# A nanobody against 5-hydroxyisourate hydrolase

A glutamate on a helix of 5-hydroxyisourate hydrolase offered a negative charge to the nanobody in this design run. Nearby on the target, a eukaryotic enzyme of uric acid breakdown, lay a patch of strands bordered by loops.

Target sequence: MVRITSHVLDLGLGRPASGVPVRLERKAGNGWEPVGADGLTTDGDGRVPDLTAGQVGGGDAVGAFRLTFATGGYLAEQHHQTEPFYPEVVITFSVGRQQADQHFHIPLLLSPYGYSSYRGS

Starting nanobody: ELQLVESGGGLVQAGGSLTVSCAASGFPLKYWAMGWSRQAPGKERELVAGIGIDGSTNYADTVKGRFTISRDNAKNTLYLQMNSLKPEDTAMYYCARGGFDILRLEDYQYWGQGTQVTVSG

Modelled complex:
């Protein structure tokens, strides 16, 4: 079973970004399908648990996935952006056949006018 | 300060219609998923309707076809239009701010104080 987790850090305030909705989708044909629970919200430490909910294995674990972070509300509230520069952030990544049982931790480092992401541990 | 204030509840005869409203302050409503729940005397709170950040809607089976959720982002206000009301629709109605899963009560973090809707036969 593949596991996919995330962590959102607010680099502008130097602390975890709590209350950010995060959704995981898998590429299916020409579109995207929700995976596991249809999204979770970051906790007080800025974390979401495994978004697959233990429900993605075998061939379904191989291919393209994307995380969508609904950052607009957070930025409007915590950074007082009337029109948030990042209403959302979408991070697309792939899982290979030999990675289908791995844990993918994909953090978002968020600032009002910049972000980065990487595969962590 | 984040606030959700419901209004527009009241007494209505069975078969009638009523619109309840929820004024949001302290955050821009358009960047969050929003929902309505209800709680009848002696019963647990149940979700009635949700509207996602993208404007997609979903409804509990018990109200589908009769209730319509909508929002006016310029007025920062959420609405629930209730038609063909039945005595079993009698409840305190609460609006809430949530994440991506608009039909899961646990994804709603902030709730209003509620507005009473009473449907008499």
């Amino acid at each position: 079973m593949v596991r996919i987790t995330s962590h959102v850090l607010d680099l502008g305030l130097g602390r975890p970004a709590s209350g950010v909705p995060v959704r995981l989708e898998r590429k299916a044909g020409n579109g995207w399908e929700p995976v596991g629970a249809d999204g979770l919200t970051t906790d007080g430490d800025g974390r979401v648990p495994d978004l697959t909910a233990g429900q993605v294995g075998g061939g379904d674990a191989v291919g393209a996935f994307r995380l969508t972070f609904a950052t607009g509300g957070y930025l409007a509230e915590q950074h007082h952006q009337t029109e948030p520069f990042y209403p959302e952030v979408v991070i697309t990544f792939s899982v290979g056949r030999q990675q289908a049982d791995q844990h993918f931790h994909i953090p978002l480092l968020l600032s009002p006018y910049g972000y980065s992401s990487y595969r962590g541990s | 300060e984040l606030q959700l204030v419901e209004s527009g509840g009241g007494l209505v005869q069975a078969g009638g219609s009523l619109t309840v409203s929820c004024a949001a302050s302290g955050f821009p409503l358009k960047y969050w998923a929003m929902g309505w729940s209800r709680q009848a005397p002696g019963k647990e709170r149940e979700l009635v309707a949700g509207i996602g950040i993208d404007g997609s809607t979903n409804y509990a089976d018990t109200v589908k076809g009769r209730f319509t959720i909508s929002r006016d982002n310029a007025k920062n206000t959420l609405y629930l239009q209730m038609n063909s009301l039945k005595p079993e629709d009698t409840a305190m109605y609460y609006c809430a701010r949530g994440g991506f899963d608009i039909l899961r009560l646990e994804d709603y973090q902030y709730w209003g104080q509620g507005t009473q809707v009473t449907v008499s036969g």

Nothing here was measured in a lab: the structures were predicted, and every change in binding was judged by computation. Residues are numbered sequentially along each chain, not by an antibody scheme.

The glutamate, E77, began in a salt bridge with R97 of the nanobody's third binding loop, CDR3. In the same loop, F100 lay against target P21, V22, R23 and A70, while D101 made a backbone-to-backbone hydrogen bond with target D38. In CDR1, P28 rested on target A76, Y31 hydrogen-bonded to target E83, and W32 covered target P21 and G73. Each round made replacements in the template, meaning the best design so far.

## The aromatic contacts of CDR1 and CDR3

Round 1 combined W32Y in CDR1 with N58D in CDR2, and the modelled interaction got weaker. W32 had lain on target P21 and G73, whereas N58 had no stable partner. The variant could not be placed reliably on the target. Tyrosine's smaller ring may have covered that surface less well, though the new charge at position 58 could also have mattered.

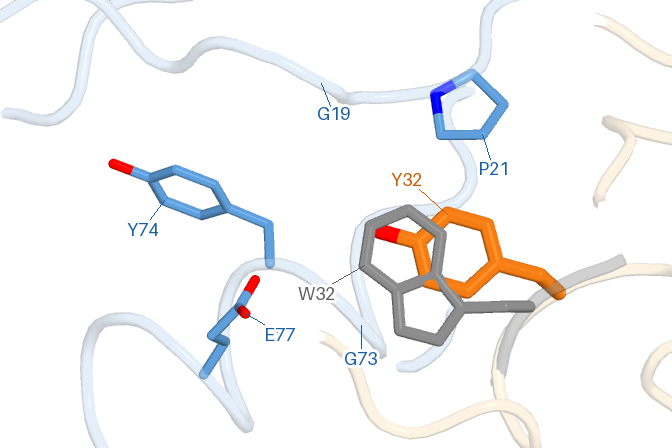
W32Y, with the old side chain in gray, the new one in orange, and target residues including P21, G73 and E77 in blue. Here and below, any dashes link polar atoms that lie close in one sampled model; the text goes by what most predictions agree on, which may be fewer bonds.

In round 2, F100S and D101K in CDR3 were predicted to be severely damaging. A small polar serine replaced the ring that had covered target P21, V22, R23 and A70, and lysine reversed the charge beside target D38. No dependable binding arrangement emerged. Lost hydrophobic contact was a plausible cause, but the two effects could not be separated.

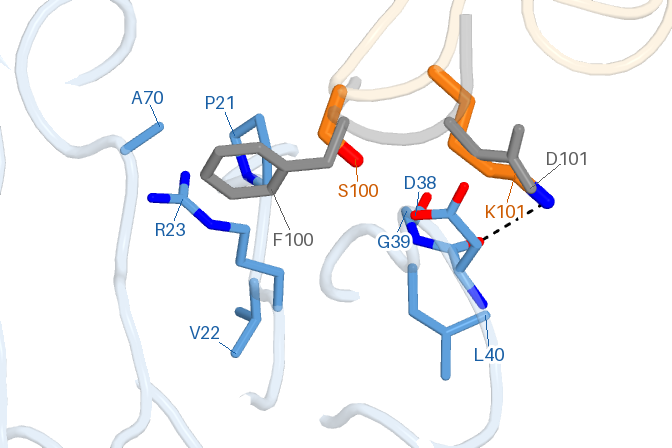
F100S and D101K beside target P21, V22, R23, D38 and A70.

## The base of CDR3

Round 3 introduced D107N and Q109K, which made the nanobody more likely to bind, by the model. D107 had only grazed target G39, as Q109 had target T41, and neither new residue held a consistent contact. The pair made the loop more positive, which may have suited a site carrying the acidic D38, E77 and E83. Both replacements entered the template.

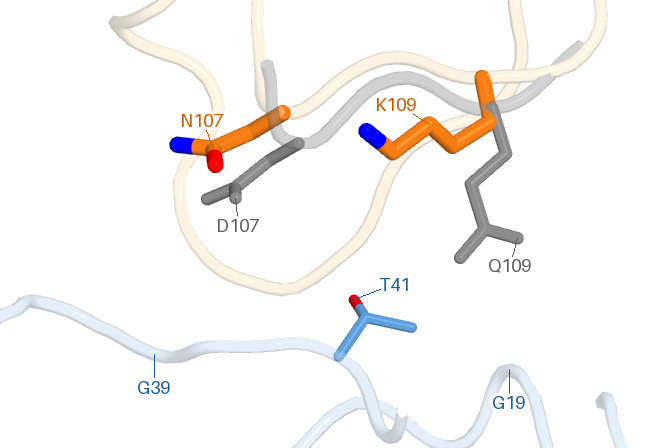
D107N and Q109K with target G19, G39 and T41.

With W32Y and R97H in round 4, the modelled interaction became much weaker. The template's W32 had met target P21 and G73, and its R97 had paired with target E77; the variant had no trustworthy placement. Histidine is shorter than arginine and mostly uncharged, so it probably could not maintain the salt bridge. That could explain a larger loss than in round 1, although the templates differed.

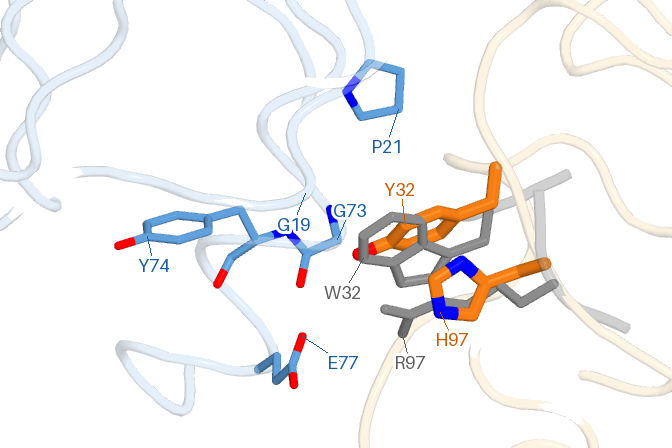
W32Y and R97H near target P21, G73, Y74 and E77.

## CDR3 against the strands and the D38 loop

Round 5 paired G26Q in CDR1 with D101G in CDR3, a combination predicted to be advantageous. Position 26 brushed target E77 both before and after. In the template, D101 had leaned on target D38 without the backbone hydrogen bond of the starting design, and G101 restored that bond. Elsewhere, F27 and W32 gained contact with target E77, W32 also hydrogen-bonding to it, while F100 lost a contact with target T68.

Glycine may have helped by removing one of two neighboring negative charges and letting the backbone turn more freely, though G26Q could have contributed. Both were carried forward.

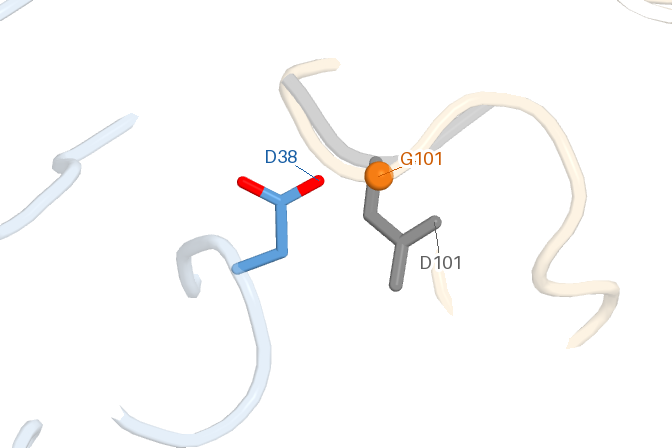
D101G next to target D38.

F100Y and N107Q, in round 6, left the design less likely to bind, by the model. Tyrosine kept phenylalanine's contacts, reached target T68 and hydrogen-bonded to the backbone of target A70. Where N107 had skimmed target G39, glutamine formed hydrogen bonds with target D38. These added contacts did not explain the loss. In general, a polar group must give up water to enter an interface, so a new hydrogen bond need not be a net gain.

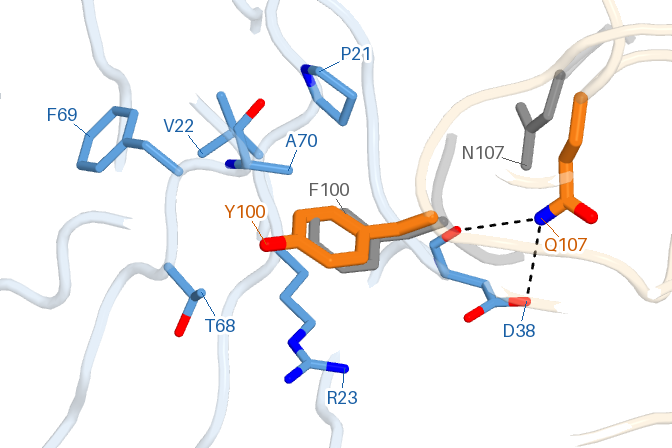
F100Y and N107Q among target P21, R23, D38, T68 and A70.

Round 7 tried F100M and R104K, and the modelled interaction weakened. Methionine still touched target P21, R23 and A70 but missed V22. Lysine lost the hydrogen bond from R104 to the backbone of target A37, and the bond between W32 and target E77 disappeared too. A flexible chain may have been a poor substitute for a flat ring, but either replacement could have been responsible.

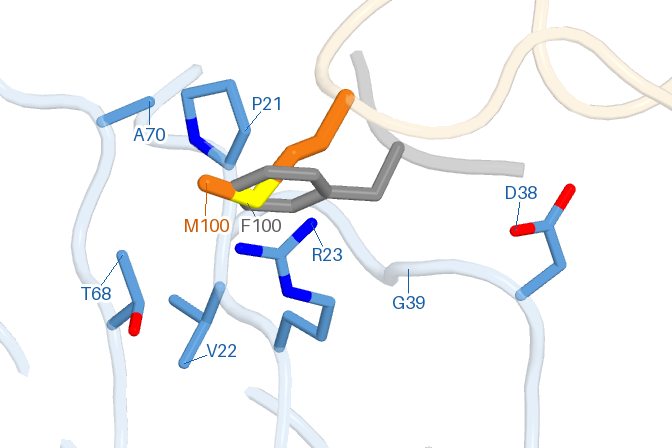
F100M against target P21, V22, R23 and A70.

Round 8 coupled F100W with the same R104K and was predicted to be damaging. Tryptophan retained phenylalanine's partners and added target G39, while lysine traded the bond to target A37 for a glancing contact with target D38. Because this round and the previous one shared R104K, the missing arginine might have accounted for both losses.

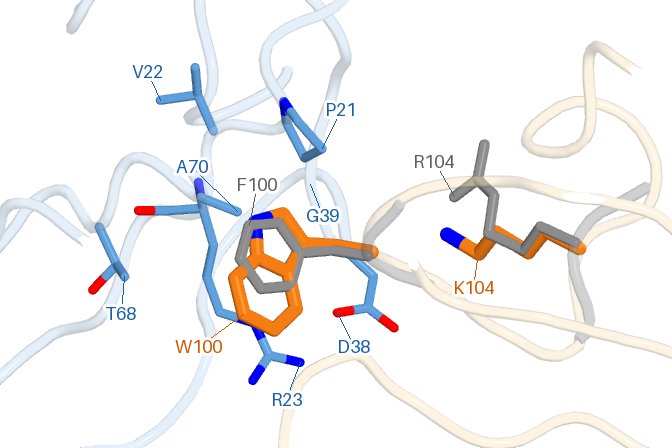
F100W and R104K with target P21, R23, D38, G39 and A70.

In round 9, T57I in CDR2 and G101D in CDR3 made binding less likely, by the model. Position 57 had no lasting contact in either form. The returning aspartate lost glycine's backbone bond and put its negative charge close to that of target D38. Repulsion was a reasonable explanation, consistent with round 5.

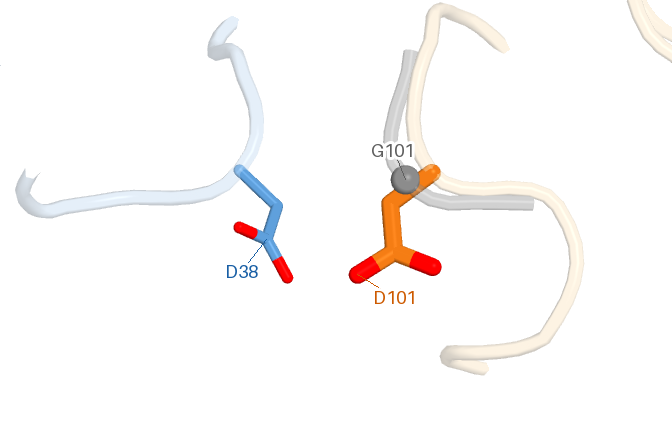
G101D beside target D38.

## The helix contacts and the turn at position 101

Round 10 brought P28R and R97S, and the modelled interaction got far weaker. Proline had sat against target A76, whereas the new arginine only brushed target T82 and E83. Serine at position 97, short and neutral, lost the salt bridge to target E77 and found no other partner. As in round 4, a large loss accompanied the removal of R97, suggesting an important charge pair, though neither round isolated it.

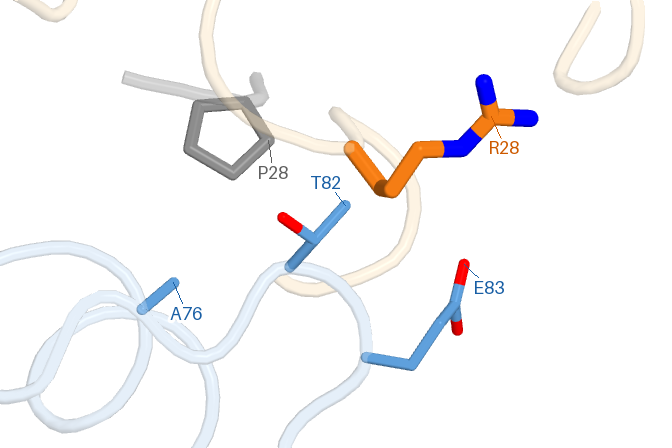
P28R with target A76, T82 and E83.

G101Y, alone in round 11, was predicted to be highly damaging. The backbone bond to target D38 vanished, and tyrosine made only faint contact with target R23. The nanobody's R104 gained a salt bridge to target D38, but that did not compensate. The bulky ring probably kept this stretch of CDR3 from settling against the target loop.

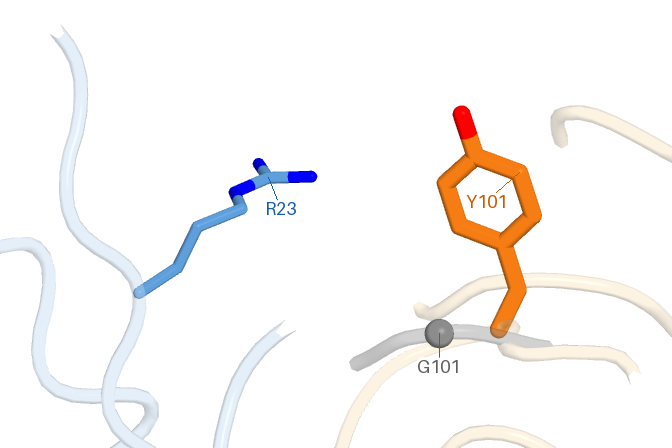
G101Y near target R23, with the old binder laid onto the new pose.

Round 12 tested G101R, which weakened the modelled interaction. Arginine lay against target D38 and hydrogen-bonded to the backbone of target A37, in place of glycine's bond to D38. Meanwhile, W32 lost its hold on target E77. Even a positive residue fared worse beside this acid, suggesting that glycine's size or flexibility mattered beyond the absence of a negative charge.

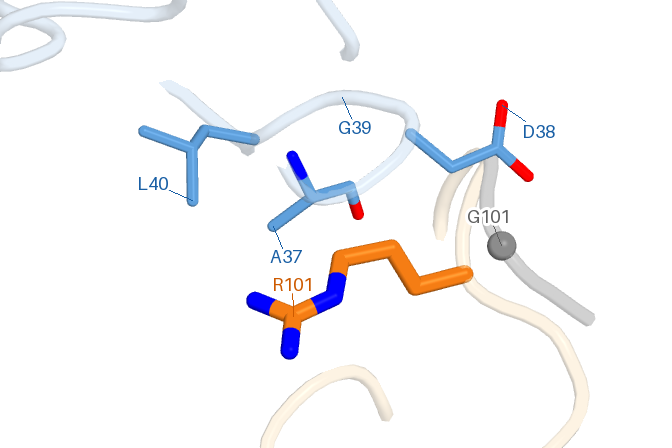
G101R alongside target A37, D38, G39 and L40.

After F27T and W32F in round 13, the nanobody was less likely to bind, by the model. Threonine preserved position 27's contact with target E77 and added a hydrogen bond. Phenylalanine at position 32 kept only target G73, losing P21 and E77, although F100 gained target T68. Tryptophan offers both a broad surface and a ring NH that can donate a hydrogen bond, and losing that combination was the likelier cause.

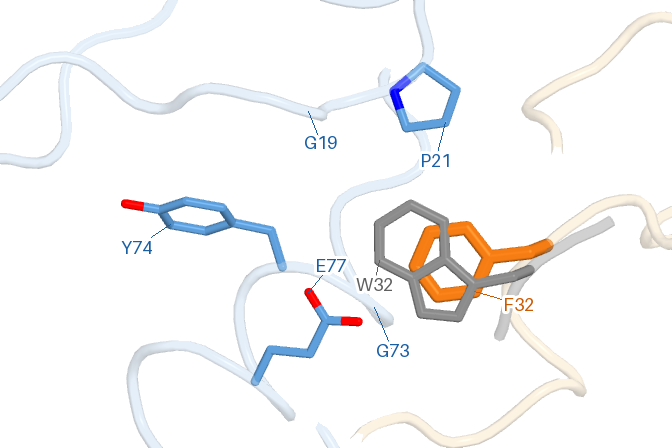
W32F facing target P21, G73, Y74 and E77.

Round 14 made the single replacement G101P, and the modelled interaction became far weaker. Glycine had bonded to the backbone of target D38, but the proline variant yielded no reliable complex. Proline restricts backbone angles and lacks an amide hydrogen, either of which could have disrupted that pairing.

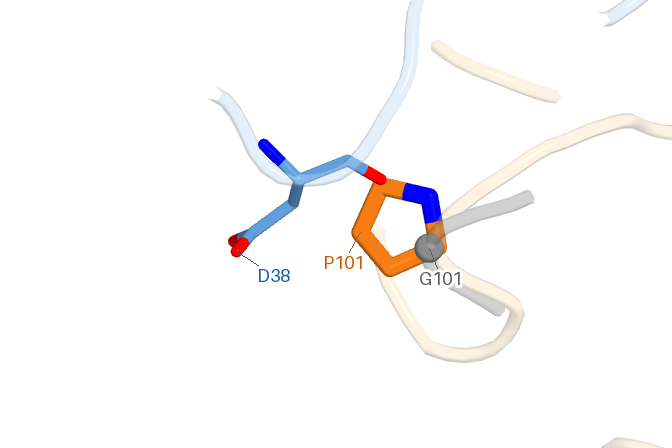
G101P with target D38.

Round 15 combined P28T with G101P and was predicted to be damaging. Position 28 let go of target A76, and position 101 lost its bond to target D38. CDR1 also changed partners: K30 formed a salt bridge with target E83, and Y31 hydrogen-bonded to the backbones of target G73 and T82. In exchange, F27 no longer rested on target E77, nor Y31 on G73. The new bonds may explain why the loss was smaller than with G101P alone.

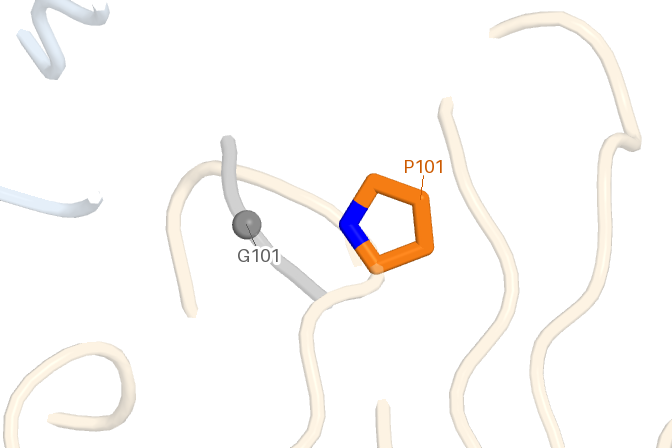
G101P with the old binder laid onto the new pose and no target residue close enough to be drawn.

## The two ends of CDR3

In round 16, G98T strengthened the modelled interaction. Neither glycine nor threonine at this position touched the target consistently, but nearby F100 gained contact with target T68. That contact had also appeared in variants that fared worse, so it was unlikely to be the whole explanation. Threonine's branched side chain limits backbone motion and may have steadied the loop between R97 and F100. G98T joined the template.

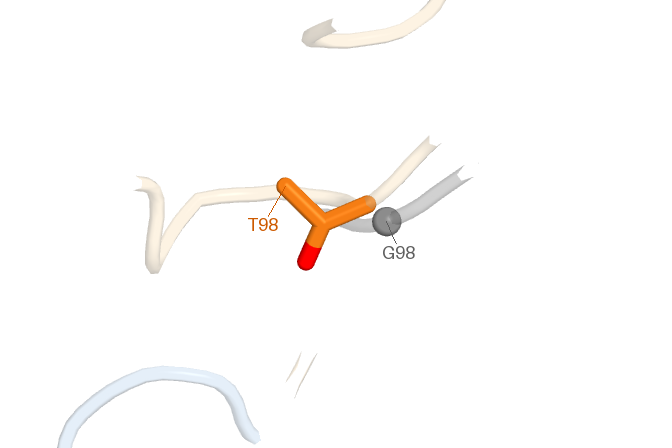
G98T, with no target residue near enough to be drawn.

Round 17 applied N107D and K109Q, restoring the starting residues there, and binding became much less likely, by the model. N107 had lightly touched target D38 and G39, and K109 target T41. Now aspartate formed a salt bridge with target R23, and glutamine lay against target P21, G39 and T41.

However, the nanobody shifted on the target. Its F27 left E77, its P28 moved from A76 to E77, and its Y31 exchanged G72 for A76 and E77. The new CDR3 contacts may have drawn CDR1 out of a more favorable position on the helix.

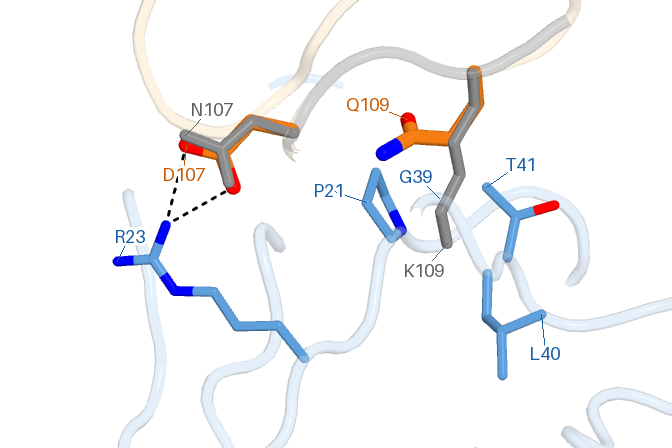
K109Q and N107D near target P21, R23, G39 and T41, with the old binder laid onto the new pose.

## The whole interface

The best design was the template from round 16, carrying G26Q, G98T, D101G, D107N and Q109K. Its modelled interaction was far stronger than that of the starting nanobody, and its interface was predicted with confidence.

Final nanobody: ELQLVESGGGLVQAGGSLTVSCAASQFPLKYWAMGWSRQAPGKERELVAGIGIDGSTNYADTVKGRFTISRDNAKNTLYLQMNSLKPEDTAMYYCARTGFGILRLENYKYWGQGTQVTVSG

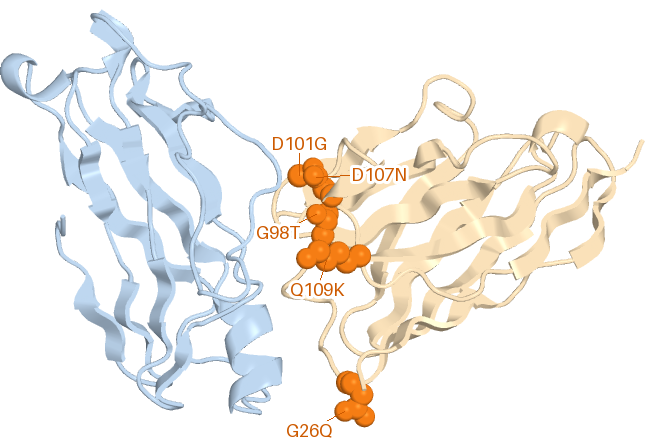
The final complex, with the target in pale blue, the binder in pale orange, and side chains that differ from the start as orange spheres.

The main contacts all came from side chains present at the start, so the gains seemed to arise from adjusting their surroundings. The predictions favored a binder that gathered around target E77, with arginine at 97 for the salt bridge, phenylalanine at 27 alongside, and tryptophan at 32 to donate a hydrogen bond while covering target P21 and G73. Proline at 28 met target A76, and tyrosine at 31 bonded to target E83 while lying on G72, P84 and P87. Phenylalanine at 100 spanned target P21, V22, R23, T68 and A70; no alternative improved on it, though each came with a second replacement.

Around those contacts, the predictions favored glycine at 101, threonine at 98, and asparagine at 107 together with lysine at 109. They disfavored designs that removed R97, shrank W32, or put a charged, bulky or rigid residue at 101. They also argued against pursuing extra CDR3 contacts at the cost of CDR1's fit on the target helix.